# Mutating a minibinder against a Burkholderiaceae head-tail adaptor protein

The target is a head-tail adaptor protein from Burkholderiaceae, possibly a single domain of it. Its site consists mostly of strands and loops, where hydrophobic side chains lie among charged ones. The binder is a helical minibinder of 80 residues. All structures and outcomes here are computed predictions, plausible but untested by experiment.

Target sequence: MSAAPGKMRSRIVLRIRTDVPAVDMGVSASYSAQIKRWADVKPVGAIAYAASVQSDERVTHRMRMRLFDAVTTQYEIVWNGWVYRVRRAKHEHFKRITTLEVEEQRRDE

Starting binder: LEAQIQRLIPQYIRVDDLLFRANQAGDSAAAARHARRQDQLLRRLSKLLRRLLRRLQRRRRRWRANGGSAAARRRRHHHQ

A model of the two together, with the target as the first chain:
Amino acid sequence: MSAAPGKMRSRIVLRIRTDVPAVDMGVSASYSAQIKRWADVKPVGAIAYAASVQSDERVTHRMRMRLFDAVTTQYEIVWNGWVYRVRRAKHEHFKRITTLEVEEQRRDE
Amino acid sequence: LEAQIQRLIPQYIRVDDLLFRANQAGDSAAAARHARRQDQLLRRLSKLLRRLLRRLQRRRRRWRANGGSAAARRRRHHHQ
Repeated sequence: MSAAPGKMRSRIVLRIRTDVPAVDMGVSASYSAQIKRWADVKPVGAIAYAASVQSDERVTHRMRMRLFDAVTTQYEIVWNGWVYRVRRAKHEHFKRITTLEVEEQRRDE
Repeated sequence: LEAQIQRLIPQYIRVDDLLFRANQAGDSAAAARHARRQDQLLRRLSKLLRRLLRRLQRRRRRWRANGGSAAARRRRHHHQ
């Protein structure tokens, strides 16, 4: 085991959002895959947050999970009733860990 | 493609739950077994998910070249 699974106590959902036409709004969301995983979810520290805002790539949380190298910035993450945008995905194949830097966007409907 | 993904997801969820339970129980041998199985399922899922995203990116490029419908323009994809 490359990571300490006991630290991955947060349940997250990774999903691919596809927009499709809708009558009243022009588009609606569709999700072609929804994958549940256990992850370690932590807010970024104040210094890291401030730096991310200055770079126009606002990051609110860091999520760490066992390696899942198919995850890209095209995915959304659902955790604790909120939807997050993936800003960066780092895949450490030797450590068997994927780290996501994500931005809290909206409440999950 | 999408059907293959949907068949694998329940298998993945079952193994993920077993891994979580083994870790809660402190059963490191069971956790190791479930982690290996989960890794195997993830490799298969990852190949399929990459293919799905490539197909979505191909459709988006066609829409951009043709002026595209609103549906195609809203998708976010990795470019190659």

Each round compares one mutation with the reference, the best design so far.

## 1. Arg60 to Glu

Binder Arg60, in the second helix, has no lasting contact with the target. With glutamate here, computed binding goes up, and the variant becomes the reference.

Glu60 lies near target Asp19, a pairing that should repel. However, binder Arg64 now forms a salt bridge with Asp19, and binder Leu56 rests against target Thr18. These neighboring gains may outweigh the repulsion.

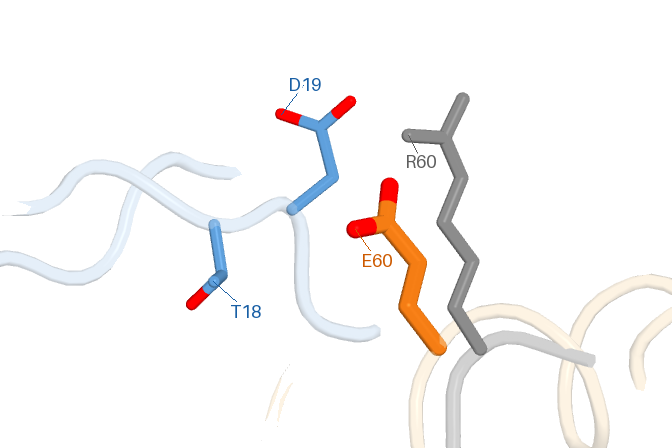
Arg60 to Glu near target Thr18 and Asp19, with the old binder laid onto the new pose; the old side chain is gray, the new one orange and target residues blue. The close-ups each come from a single predicted structure, whose polar contacts are dashed; the description keeps to bonds found in a majority of the models.

## 2. Asp39 to Glu

Binder Asp39, in the second helix, forms salt bridges with target Arg66 and Arg96. Predicted affinity is about the same after the mutation, so the reference keeps Asp39.

Glu39 pairs only with Arg96. Preserving the negative charge beside these arginines may matter more than the exact pairing.

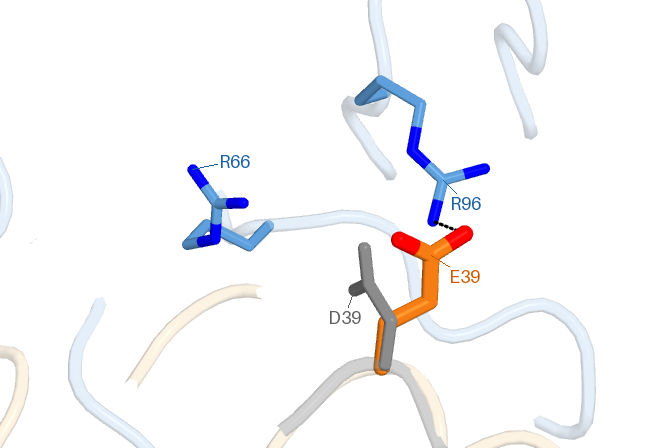
Asp39 to Glu, with target Arg66 and Arg96.

## 3. Asp16 to Ser

In the first helix, binder Asp16 makes a salt bridge with target Arg11. Serine sends computed binding sharply down, and the mutation is dropped.

The variant cannot be placed reliably on the target, so its contacts are unknown. A likely cause is the loss of a negative charge facing a basic part of the site.

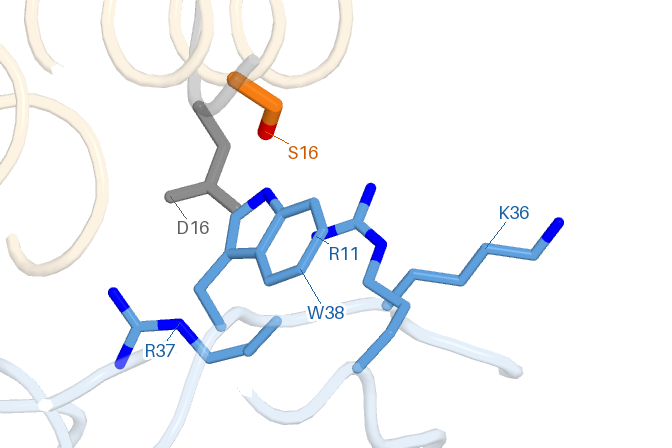
Asp16 to Ser, laid onto the earlier pose, with target Arg11, Lys36, Arg37 and Trp38.

## 4. Gln38 to Leu

Binder Gln38, in the second helix, hydrogen-bonds to target Arg66. Predicted affinity is much higher with leucine, which joins Glu60 in the reference.

Leu38 lies against Arg66, whose hydrocarbon stem can suit a nonpolar neighbor. In the first helix, binder Tyr12, Ile13 and Asp16 gain contacts with target Phe68, Ile35 and Arg37, respectively. Asp16 gives up its salt bridge to target Arg11, and binder Leu49 leaves Ile35. The benefit may come from both local packing and this wider rearrangement.

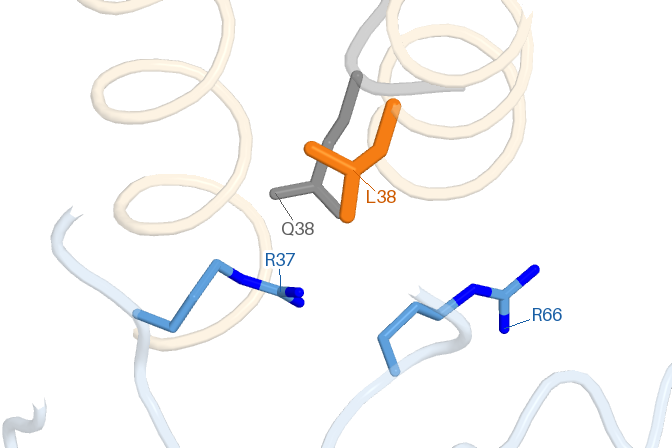
Gln38 to Leu, with target Arg37 and Arg66.

## 5. Ser69 to Pro

Binder Ser69 sits in a loop without a consistent target partner. Proline leaves computed binding essentially unchanged and is not kept.

Pro69 meets target Val27, and binder Arg76 reaches target Met25. These contacts may be too peripheral to add much.

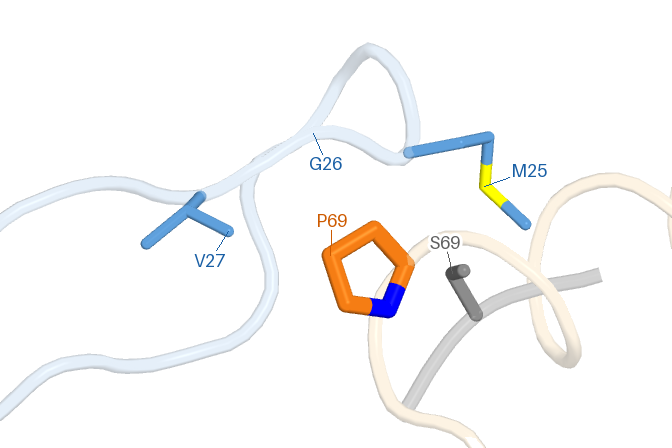
Ser69 to Pro, with target Met25, Gly26 and Val27.

## 6. Asn23 to Met

Binder Asn23, in the first helix, just grazes target Pro5. The methionine variant has lower predicted affinity, so Asn23 stays.

Met23 contacts target Met1 and Pro5, while binder Tyr12 loses touch with target Ile35. The longer side chain may shift the helix unfavorably, with little return from the target's potentially mobile N-terminus.

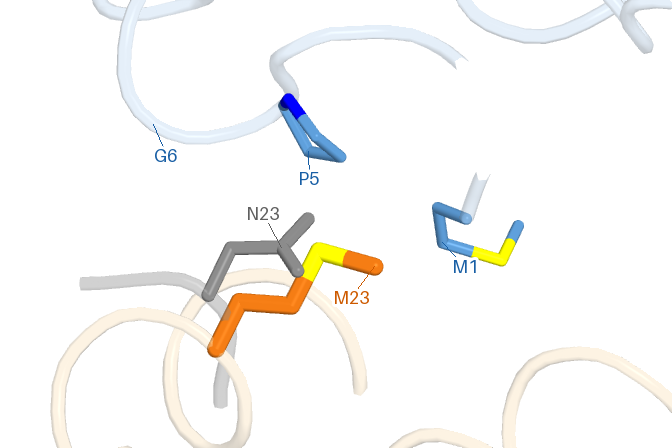
Asn23 to Met, with target Met1, Pro5 and Gly6.

## 7. Phe20 to Tyr

Binder Phe20, in the first helix, rests against target Trp38. Computed binding holds level with tyrosine, and the reference stands.

Tyr20 keeps the same contact. The aromatic ring probably does the work in both, with little contribution from the added hydroxyl.

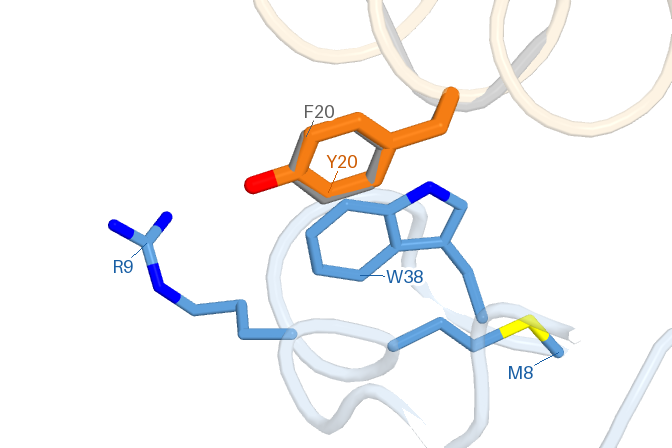
Phe20 to Tyr, with target Met8, Arg9 and Trp38.

## 8. Asp16 to Ile

In the current reference, binder Asp16 lies against target Arg37, forms a salt bridge with it and hydrogen-bonds to the backbone of target Trp38. Predicted affinity is far lower with isoleucine, and Asp16 is retained.

As with serine, no dependable bound arrangement emerges. Neither a small polar residue nor a hydrophobic one substitutes, which suggests that the carboxylate itself is needed.

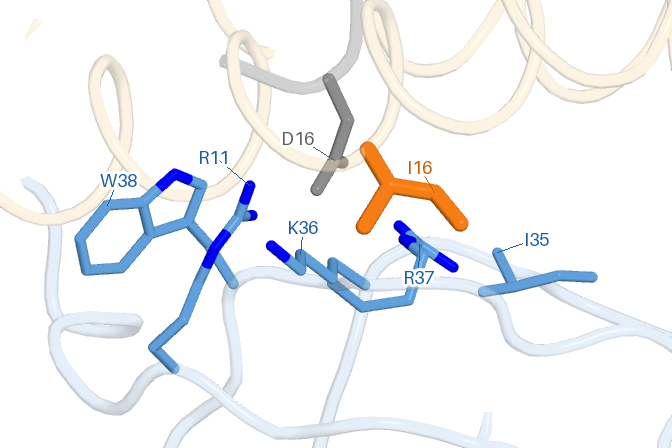
Asp16 to Ile, laid onto the earlier pose, with target Arg11 and Ile35 through Trp38.

## 9. Asp39 to Asn

Binder Asp39 still bridges target Arg66 and Arg96; asparagine has a similar shape but no charge. Computed binding goes down, and the mutation is set aside.

A hydrogen bond to Arg96 replaces the salt bridges. Binder Leu19 gains contact with Arg66, but binder Leu38 loses it, and binder Asp16 no longer lies against target Arg37. Since glutamate is tolerated here, charge appears to be the key property.

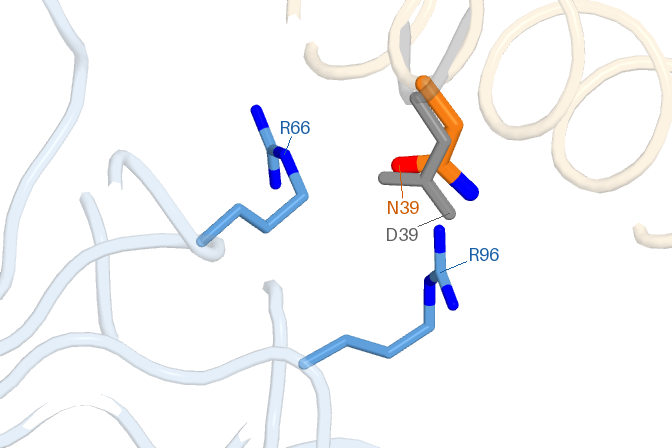
Asp39 to Asn, with target Arg66 and Arg96.

## 10. Gln24 to Arg

Binder Gln24, in the first helix, brushes target Gly6 and Arg9. Arginine makes no clear difference to predicted affinity and is not carried forward.

Arg24 finds no stable partner, suggesting that the glutamine's faint contacts contribute little.

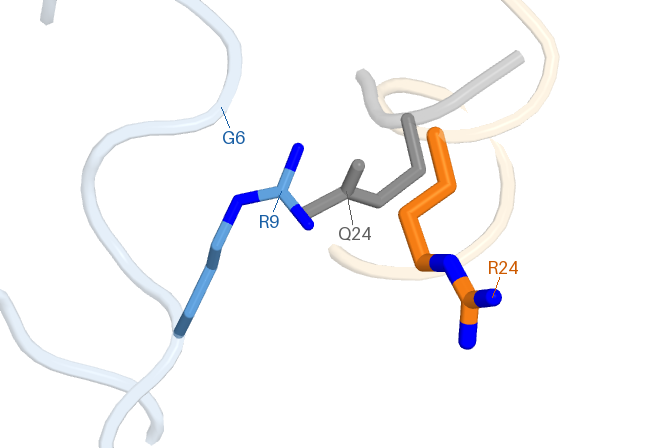
Gln24 to Arg, with target Gly6 and Arg9.

## 11. Tyr12 to Val

Binder Tyr12, in the first helix, contacts target Ile35, Arg37 and Phe68 and hydrogen-bonds to Arg37. Computed binding goes up with valine, and this variant is the new reference.

Val12 only skims Arg37. In the second helix, binder Leu45 gains contact with target Phe68, and binder Ser46 with target Ala70. Against that, binder Ile13 leaves target Ile35, binder Leu42 leaves target Leu67, and binder Arg43 approaches the like-charged target Arg96. Removing the bulky ring may let the second helix settle better, though these mixed changes do not fully explain the gain.

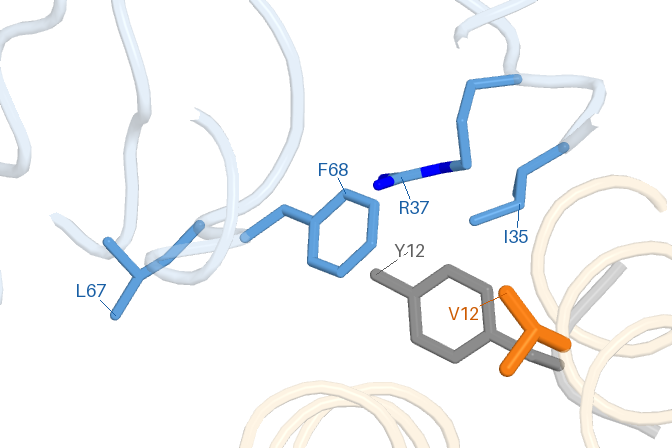
Tyr12 to Val, with target Ile35, Arg37, Leu67 and Phe68.

## 12. Ser46 to Trp

Binder Ser46, in the second helix, hydrogen-bonds to target Asp69 and sits against target Ala70. With tryptophan, predicted affinity is much lower. The reference keeps serine.

The variant has no trustworthy placement on the target. The large ring probably cannot fit where the helix passes close to this target loop, and the serine's hydrogen bond is also removed.

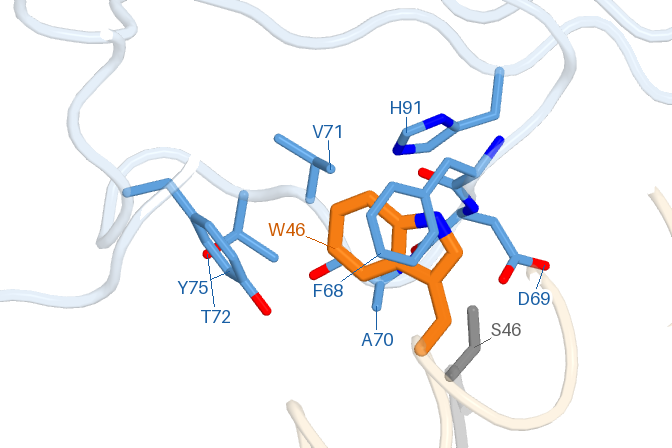
Ser46 to Trp, laid onto the earlier pose, with target Phe68 through Thr72, Tyr75 and His91.

## 13. Leu53 to Met

Farther along the second helix, binder Leu53 touches target Gln74. Computed binding hardly moves with methionine, so Leu53 remains.

Met53 reaches target Ile16 and Tyr75 as well as Gln74. The cost of ordering a more flexible side chain may cancel the extra contact.

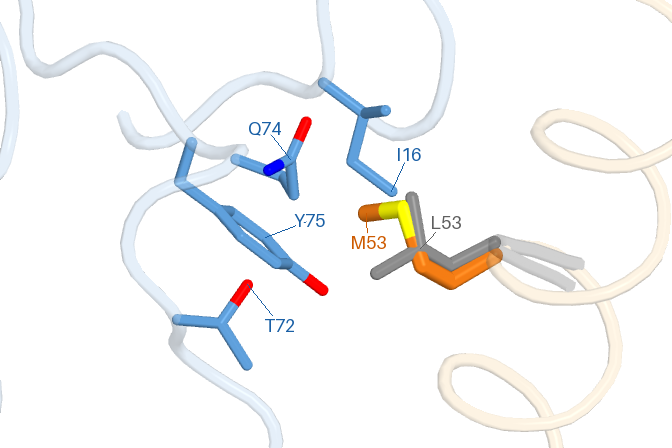
Leu53 to Met, with target Ile16, Thr72, Gln74 and Tyr75.

## 14. Asp17 to Glu

Binder Asp17, in the first helix, hydrogen-bonds to target Trp38. The mutation yields comparable predicted affinity and is not adopted.

Glu17 keeps the bond and also leans against Trp38. Either acid apparently serves as the hydrogen-bond acceptor.

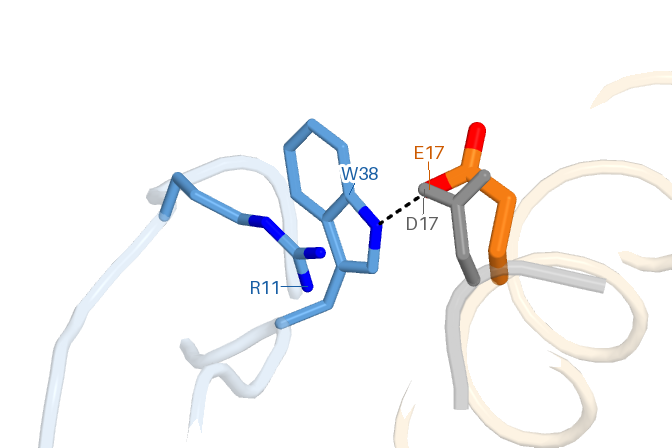
Asp17 to Glu, with target Arg11 and Trp38.

## 15. Arg75 to His

Binder Arg75, in the third helix, makes marginal contact with target Asp24. Computed binding is about level with histidine, and the reference is unchanged.

His75 has no persistent target contact, so this position probably lies outside the working interface.

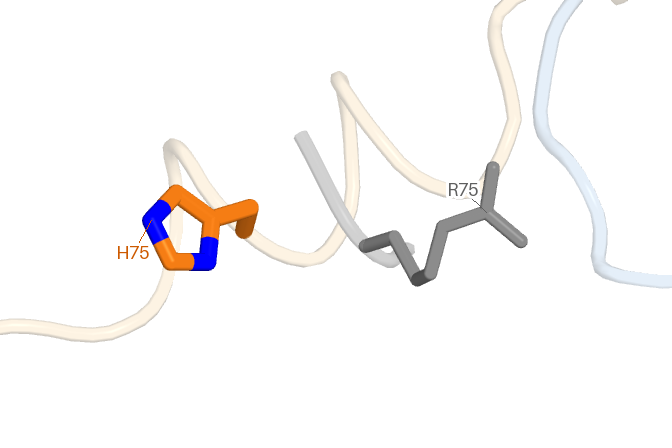
Arg75 to His, with the old binder laid onto the new pose and no target residue near enough to draw.

## 16. Ser69 to Tyr

Binder Ser69, in its loop, still lacks a regular target partner. Predicted affinity stays much the same with tyrosine, so serine is kept.

Tyr69 lies across target Pro21, Met25 and Gly26 and hydrogen-bonds to the backbone of target Ala22. As with proline, added contacts bring no evident benefit, perhaps because this edge of the site is flexible.

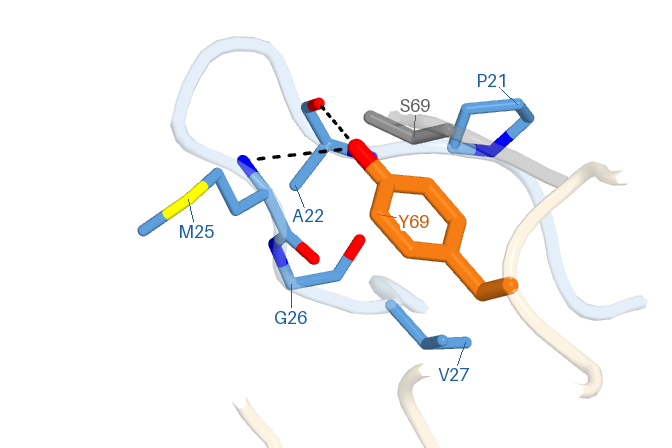
Ser69 to Tyr, with the old binder laid onto the new pose, near target Pro21, Ala22 and Met25 through Val27.

## The best design and what the target favors

The best design carries Arg60 to Glu, Gln38 to Leu and Tyr12 to Val. Its predicted affinity is far higher than the starting binder's, and its interface is modelled with confidence.

Final binder: LEAQIQRLIPQVIRVDDLLFRANQAGDSAAAARHARRLDQLLRRLSKLLRRLLRRLQRRERRWRANGGSAAARRRRHHHQ

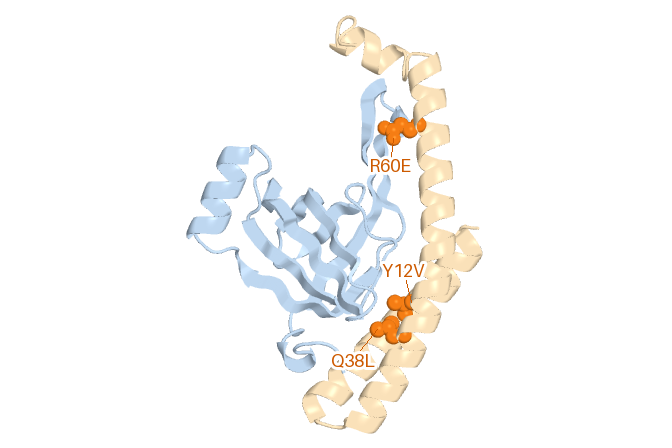
The final complex, with the target pale blue, the binder pale orange and side chains that differ from the start as orange spheres.

The predictions favor acidic side chains facing the target's arginines. Binder Asp16 engages target Arg37 and the Trp38 backbone, while binder position 39 takes either aspartate or glutamate near target Arg66 and Arg96. Binder Ser46 offers a small hydrogen-bonding side chain to target Asp69 and Ala70, alongside a salt bridge from binder Arg50 to Asp69.

Around these polar contacts, the predictions favor nonpolar ones: binder Leu38 against target Arg66, an aromatic ring at binder position 20 against target Trp38, and valine over tyrosine at binder position 12. Binder Leu42, Leu45 and Leu49 gather at target Phe68, though no round tests them. Binder Glu60 is favored too, apparently through its neighbors' contacts with target Thr18 and Asp19.

In the binder, the predictions argue against removing the charge at 16 or 39, placing a bulky ring at 46, or using methionine at 23. Extra contacts from positions 17, 53 and 69 leave computed binding about where it is.